The nanobody covered a mostly helical surface of RipA, an HTH-type transcriptional regulator from Actinomycetes, where hydrophobic side chains lay among polar ones beside a short loop. All structures here were computed, and every gain or loss in binding was a prediction, not a measurement.

Target, possibly a single domain of the protein: MRGRGYFGRERRGHDQHRAEEAEDRPTVVRSFQARGALLRALCAILQADPGDRRTLAELGRHVGASGRTLSRLFRSDLGMTFPQWRTQLRLHHALILLTGRTPVTAVAHRCGWSSTSAFIEVFRRTFGHTPGSHPAG

Starting nanobody: QVQLVETGGGLVQAGGSLRLSCATSGFTLNIILSGWYRQAPGKERELVASISLFGNTKYADSVKGRFTISRDNAKNTISLEMNSLKPDDTAVYYCNIKELFNISVDNWGQGTQVTVSS

Backbone model:
């Protein structure tokens, strides 16, 4: 088993980003806004397609950050892992589809679950009832 | 937009306890992260404690073991139990939340004053 892809990632000699951080500014305020921009961009992608199956590394290339950086931001800024956050996003999309009377098996598939039973278990654990018993709108 | 109302602040002797409460409006499961921040005169606002939808907590080093954050989804409240209070804990305490679809937007209450006398 080789994890070489992660060990092959080396920091380049480009230091433009460090130069931009050279000025003395309130670090906390500046850090929140920079991290907020990355997380906001990621949220927008996945909100537009909750069933998107790209890895965090793949999504990171799109928003200009490494998967490691994004993983750290989810834990530090949101208090959860990216998979936990993605699950919440998918569950909220599922609520919308269930209100619109989409069949449970179709909801699971559209929201990115490979198994309807896995979806039902996660849904029940989160909302306290099964998707089949969820009130329709 | 979510409304936030902080209560529970006041004057307390060093070593005492207070319980802060933040009432939130809106759909509780859209609130993915909740927290308490504080700002003392002449200092920057700092995170005191946070709790995620899944119950994962984070505490500032200065309050670990003394403060406990909790979340009650049925009552739409976020609470901060503060024990063994010190004069250095004197600050305005602010409730903050992040929503699932607005994770970069800061939602702040008006704050509640906590004053710890020697």
């Amino acid at each position: 088993m080789r994890g070489r892809g992660y060990f092959g990632r080396e920091r380049r000699g480009h230091d433009q980003h460090r130069a931009e951080e050279a000025e003395d500014r309130p670090t906390v305020v500046r850090s929140f806004q920079a991290r907020g921009a990355l997380l906001r961009a990621l949220c927008a992608i996945l909100q537009a397609d909750p069933g998107d199956r790209r890895t965090l590394a793949e999504l990171g290339r799109h928003v200009g950050a490494s998967g490691r950086t994004l993983s750290r931001l989810f834990r530090s800024d949101l208090g959860m892992t990216f998979p936990q956050w993605r699950t919440q996003l998918r569950l909220h999309h599922a609520l919308i589809l269930l209100t619109g009377r989409t069949p449970v098996t179709a909801v699971a598939h559209r929201c990115g679950w490979s198994s309807t039973s896995a979806f039902i278990e996660v849904f029940r654990r989160t909302f306290g009832h099964t998707p089949g018993s969820h009130p329709a709108g | 937009q979510v409304q936030l109302v902080e209560t529970g602040g006041g004057l307390v002797q060093a070593g005492g306890s207070l319980r802060l409460s933040c009432a939130t409006s809106g759909f509780t499961l859209n609130i993915i992260l909740s927290g308490w921040y504080r700002q003392a005169p002449g200092k920057e606002r700092e995170l005191v404690a946070s709790i995620s939808l899944f119950g994962n907590t984070k505490y500032a080093d200065s309050v670990k073991g003394r403060f406990t954050i909790s979340r009650d989804n049925a009552k739409n409240t976020i609470s901060l139990e503060m024990n063994s209070l010190k004069p250095d804990d004197t600050a305005v305490y602010y409730c903050n939340i992040k929503e699932l679809f607005n994770i970069s937007v800061d939602n702040w209450g008006q704050g509640t004053q906590v004053t710890v006398s020697s």

Numbering runs sequentially along each chain and follows no antibody scheme. At the start, the binder's CDR1 reached target L78, H92 and F127, while CDR2 lay against G79, M80, Q84 and Q88. CDR3 stretched from target L39 and C43 across to W85 and H92. A script chose the replacements, and each trial was built on and compared with the reference, the best design up to that point.

Trial 1 made F54→Y in CDR2, where the phenylalanine rested against target M80, Q84 and Q88. The replacement was predicted to strengthen binding greatly, and the variant became the reference. In a shifted pose, the tyrosine kept those contacts and added hydrogen bonds to Q88 and the backbone of Q84. A ring carrying a hydroxyl probably suited this patch because it could both cover the methionine and engage the polar groups beside it.

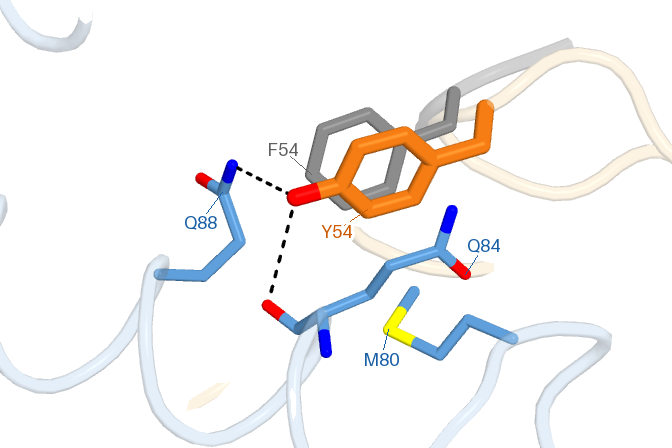
F54→Y beside target M80, Q84 and Q88, with the old side chain gray, the new one orange and target residues blue. Only one of the repeated predictions is pictured each time, with dashes for its possible hydrogen bonds; the text follows the consensus of the predictions, so the two can differ.

Trial 2 tested K98→N in CDR3, at a lysine that only grazed target D77 and L78. The variant was a much poorer predicted binder and could not be placed reliably on the target. So slight a contact did not explain the loss, though the lysine may have offered a favorable charge near D77 or supported its own loop.

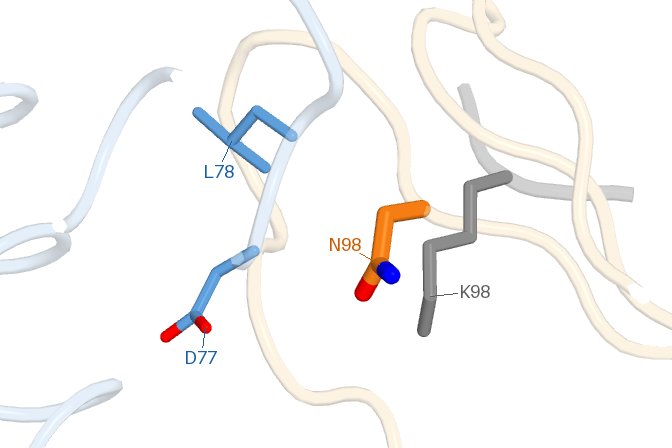
K98→N near target D77 and L78.

Trial 3 combined L33→F/L100→F/N102→K. Binder L33 in CDR1 sat on target L78. In CDR3, L100 lay against target W85, Q88, L89 and H92, while N102 had no lasting contact. Predicted binding weakened sharply, and no dependable pose emerged. The larger rings may have crowded sites fitted to leucine, but the three effects could not be separated.

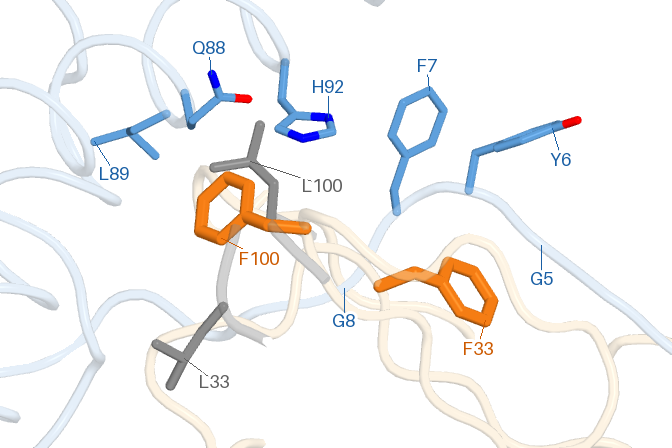
L33→F and L100→F, with target residues including Q88, L89 and H92.

In trial 4, L33→G removed the side chain that touched target L78. This was predicted to weaken binding severely, and the binder's position became uncertain. Glycine left nothing to cover the target leucine and may also have loosened the binder's backbone.

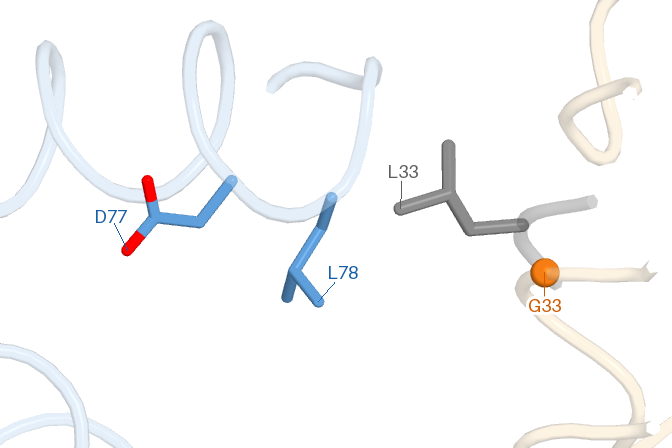
L33→G near target D77 and L78.

Trial 5 introduced S52→K/Y54→R/L100→N. Binder S52 in CDR2 hydrogen-bonded to the backbone of target G79, Y54 covered M80, Q84 and Q88, and L100 occupied the patch around W85. The result was a far poorer predicted binder with no trustworthy placement. A long lysine would struggle to mimic serine's close approach to a backbone, and the other replacements gave up an aromatic and an aliphatic surface. Any of these could have contributed.

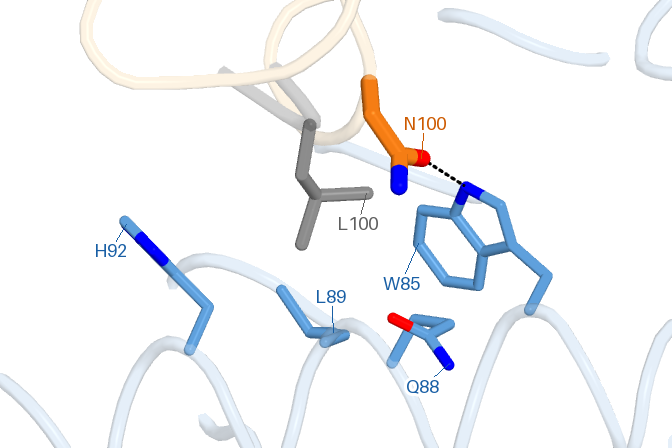
L100→N with target W85, Q88, L89 and H92.

Trial 6 made N30→Y/L33→R/K58→W. Binder N30 brushed target H92, L33 rested on L78, and K58 hydrogen-bonded to the backbone of S76. Together they were predicted to weaken binding greatly. The pose moved, with Y30 against H92 and R33 lying along D77 and L78, hydrogen-bonded to the backbones of S76 and D77. W58 found no stable partner. The new polar contacts apparently did not make up for what the leucine and lysine had provided.

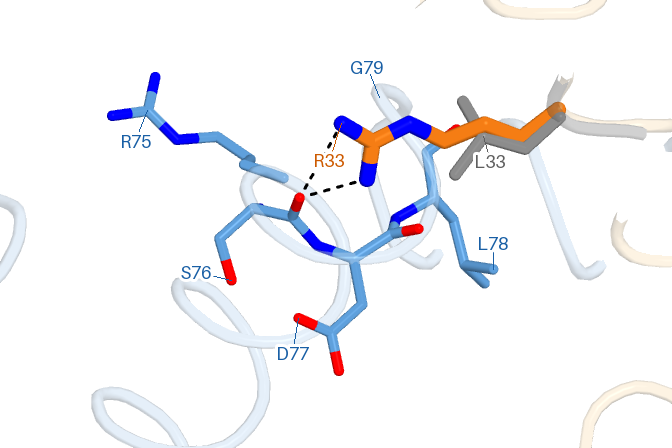
L33→R along target R75 through G79, with the reference laid onto the new pose.

Trial 7 tried L53→I at a CDR2 residue touching target Q88. The variant was a poorer predicted binder. Isoleucine still met Q88, so the contacts offered no explanation, although branching closer to the backbone may have suited the loop less well.

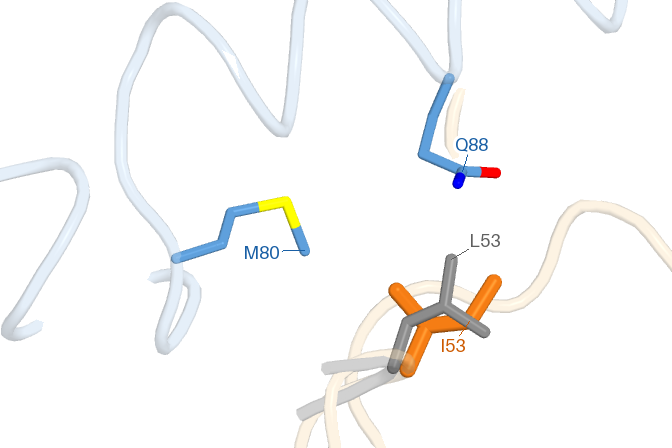
L53→I beside target M80 and Q88.

Trial 8 brought together N56→H/L100→E/S104→E. Binder N56 in CDR2 hydrogen-bonded to the backbone of target G79, L100 sat by W85 and L89, and S104 in CDR3 touched R40. Binding was predicted to weaken considerably, and the complex had no well-defined arrangement. Putting a carboxylate into the hydrophobic site of L100 was a plausible cause, though it was not tested alone.

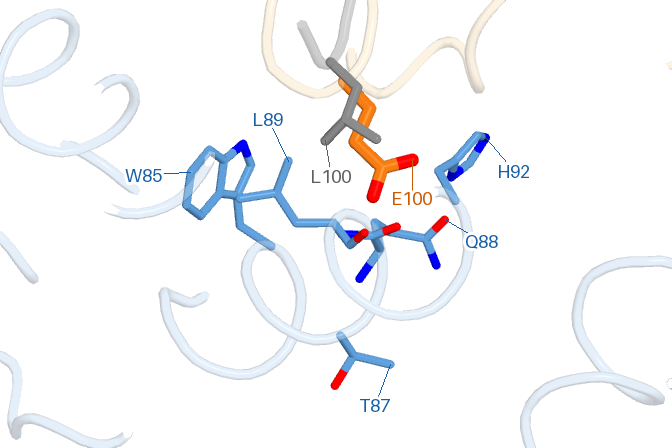
L100→E near target W85, Q88, L89 and H92, with the variant laid onto the reference pose.

Trial 9 took L33→F by itself, again changing the contact with target L78. It gave a much poorer predicted binder that could not be positioned with confidence. This replacement was therefore enough to produce a loss like that of trial 3, leaving the other two replacements there unjudged. Hydrophobicity alone evidently did not satisfy position 33.

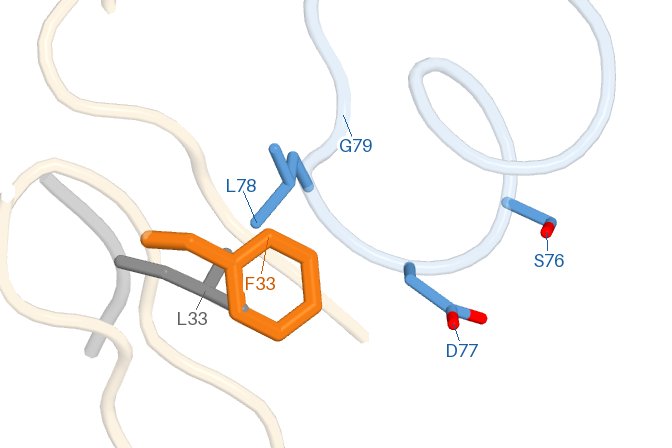
L33→F beside target S76, D77, L78 and G79.

Trial 10 used L33→I, exchanging the leucine on target L78 for its isomer. Predicted binding again weakened greatly, with no reliable pose. Since smaller, larger and equally sized side chains had all fared badly, the site probably depended on leucine's particular shape, whether for meeting L78 or for organizing the binder's own loops.

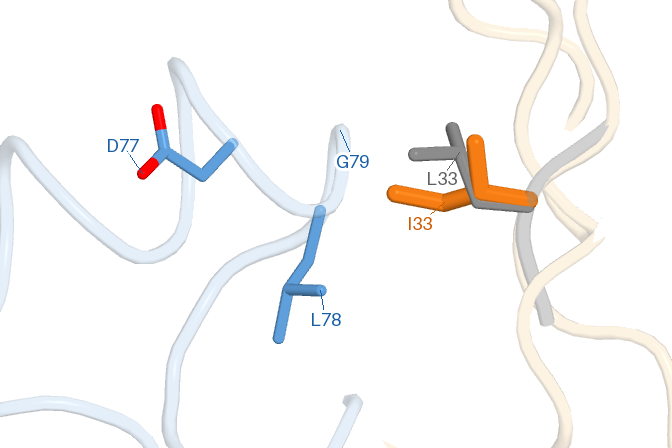
L33→I near target D77, L78 and G79, with the variant laid onto the reference pose.

Trial 11 applied S52→A/Y54→T/S104→E. The old residues met target G79, the patch of M80, Q84 and Q88, and R40, respectively. This combination was a far poorer predicted binder. A52 still touched G79 but lost the hydrogen bond, while T54 bonded to that backbone and touched M80 without reaching either glutamine. E104 contacted G36 and formed a salt bridge with R40, and binder F27 picked up target H92. The losses in CDR2 seemingly outweighed these additions.

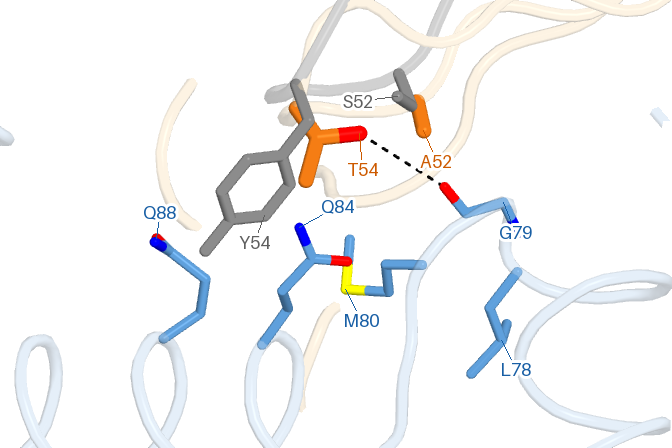
S52→A and Y54→T with target L78, G79, M80, Q84 and Q88.

Trial 12 made L29→F/L53→S/F101→L, one in each CDR. The backbone of binder L29 hydrogen-bonded to target H92, and L53 touched Q88. F101 lay against Q47, L89 and H92, with a backbone hydrogen bond to Q47. The set was predicted to strengthen binding, and all three were carried into the new reference.

The pose shifted so that F29 rested on H92, S53 skimmed M80 and L101 touched Q47. Binder L100 gained a backbone hydrogen bond to target W85, while N56 lost its bond to G79. Redistributing bulk among the loops may have seated them better, but no single replacement could be credited.

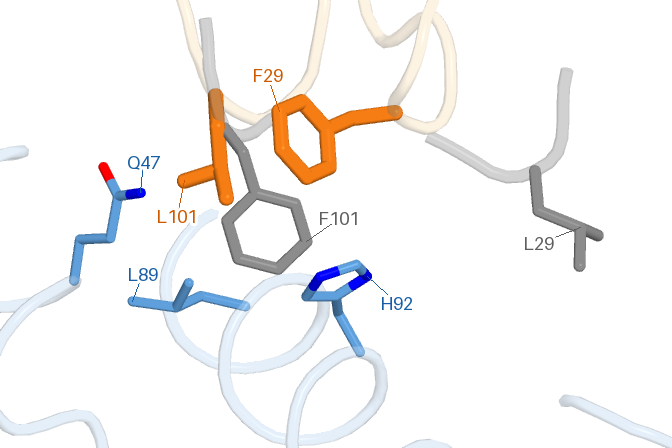
L29→F and F101→L with target Q47, L89 and H92.

Trial 13 tested I103→P in CDR3, where the isoleucine contacted target L39, C43 and L78. The variant was a better predicted binder and took over as the reference. Proline kept C43 and L78 but gave up L39. As the pose adjusted, binder F27 reached target L95, and F29 gained Q88 and L91. Proline restricts the backbone, so it may have held CDR3 in a shape that let CDR1 settle more fully against the helix.

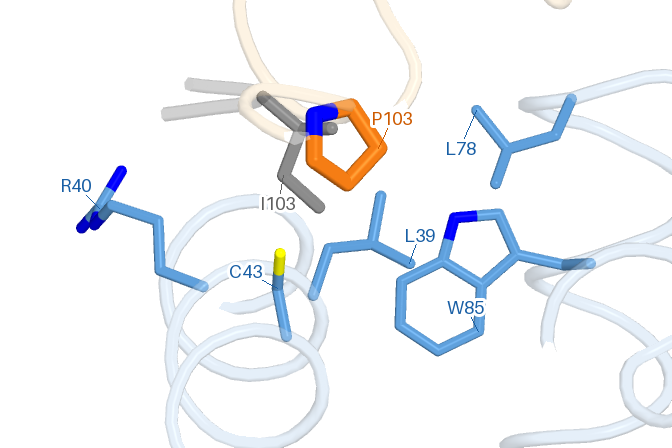
I103→P among target L39, R40, C43, L78 and W85.

Trial 14 combined I32→Q/Y54→R/L101→Y. Binder I32 in CDR1 touched target L78 and M80, Y54 lay on M80, Q84 and Q88, and L101 met Q47 and H92. These replacements were predicted to weaken binding drastically, leaving the placement unresolved. Both residues against M80 had become more polar, which may have been costly, although the larger side chain at 101 could also have mattered.

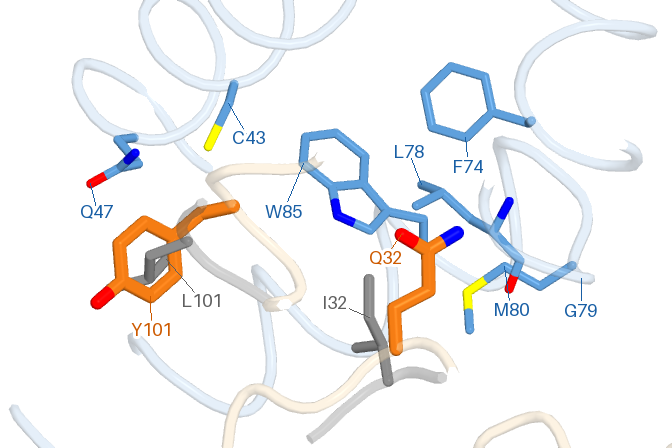
I32→Q and L101→Y near target C43, Q47, L78, M80 and W85, with the variant laid onto the reference pose.

Trial 15 made Y54→K alone, replacing the ring that covered target M80, Q84 and Q88 and bonded to the Q84 backbone. A much poorer predicted binder resulted. The lysine held no consistent contact, and in the altered pose binder F27 lost target L95 while F29 lost Q88 and L91. Binder framework residues Y37 and R45 instead met target F32, and K98 leaned on L78. A flexible, charged chain was apparently no substitute for the ring in holding the binder's orientation.

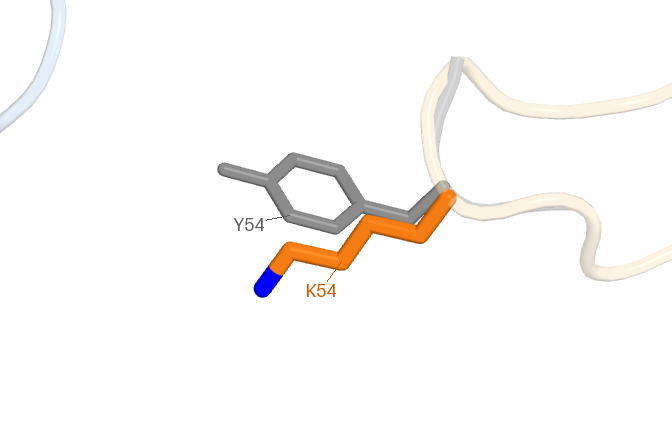
Y54→K, with the reference laid onto the new pose and no target residue drawn.

Trial 16 introduced S104→D at a serine that by then touched target G36 and L39. Predicted binding was essentially unchanged, and the reference kept its serine. With a shift in pose, the aspartate contacted G36 and formed a salt bridge with R40, while binder P103 reached L39. The ion pair may have repaid only the cost of drawing its charges away from water.

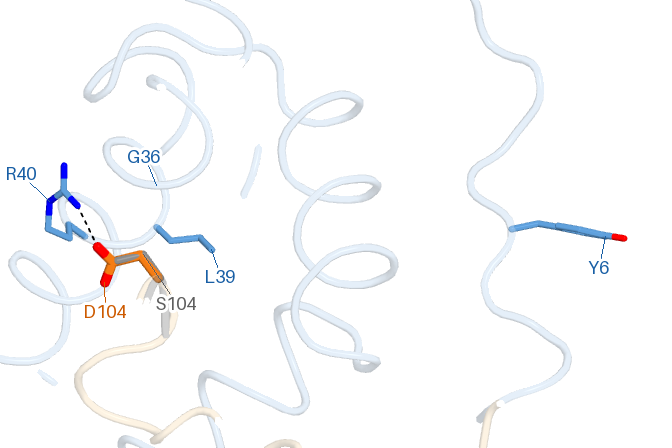
S104→D with target Y6, G36, L39 and R40.

Trial 17 tried I32→V, shortening the side chain against target L78 and M80. The variant was neither a better nor a poorer predicted binder to any clear degree, and it was not adopted. The pose moved, and valine retained only M80. Binder K98 now touched L78 and hydrogen-bonded to the D77 backbone, while Y54 slipped off Q88. These gains and losses may have roughly cancelled.

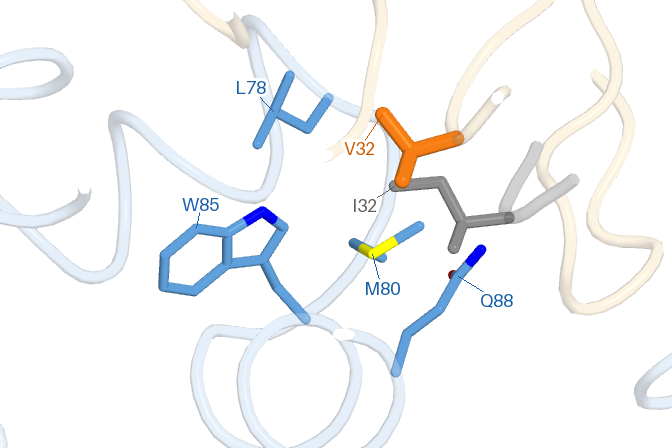
I32→V near target L78, M80, W85 and Q88.

Trial 18 tested Y54→N, again at the tyrosine on target M80, Q84 and Q88. It was predicted to weaken binding by a wide margin. Asparagine hydrogen-bonded to both glutamines but no longer covered M80, and the shifted pose cost binder F27 its contact with L95 and F29 those with Q88 and L91. Hydrogen bonds without the ring's broad surface seemed insufficient here.

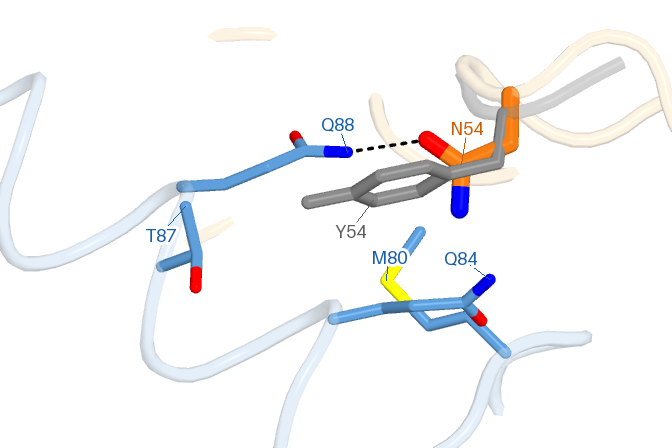
Y54→N beside target M80, Q84, T87 and Q88.

The best design overall came from trial 13 and carried L29→F/L53→S/F54→Y/F101→L/I103→P. It was a far better predicted binder than the starting nanobody, with a confidently modelled interface.

Final nanobody: QVQLVETGGGLVQAGGSLRLSCATSGFTFNIILSGWYRQAPGKERELVASISSYGNTKYADSVKGRFTISRDNAKNTISLEMNSLKPDDTAVYYCNIKELLNPSVDNWGQGTQVTVSS

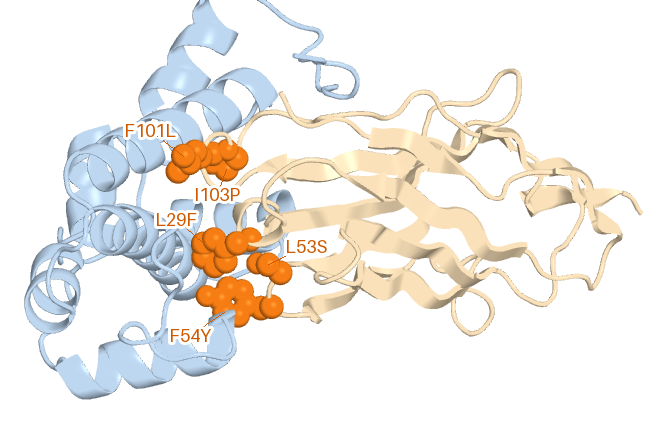
The whole final complex, with the target pale blue, the binder pale orange and side chains that differ from the start as orange spheres.

The predictions favored hydrophobic contact around target L78, M80 and the helix from Q84 to L95, with hydrogen bonds to exposed backbone. Binder position 54 did best with tyrosine, whose ring covered M80 while the residue bonded to Q84. Position 33 favored leucine against L78, and 98 preferred lysine to asparagine. Proline at 103, against C43 and L78, improved on isoleucine.

Other positions had support only from combined replacements and the final model. Binder L100 filled the site formed by target W85, Q88, L89 and H92, and F29 spread across Q88, L91, H92, T126 and F127. L101 met Q47 and H92. The small polar residues S52 and N56 bonded to the G79 backbone, and S53 to Q88.

Position 32 tolerated valine, and 104 tolerated aspartate, though its salt bridge to target R40 brought no predicted gain. The predictions argued against isoleucine at 53, against changing L33 even conservatively, and against trading the ring at 54 for a charged or small polar side chain.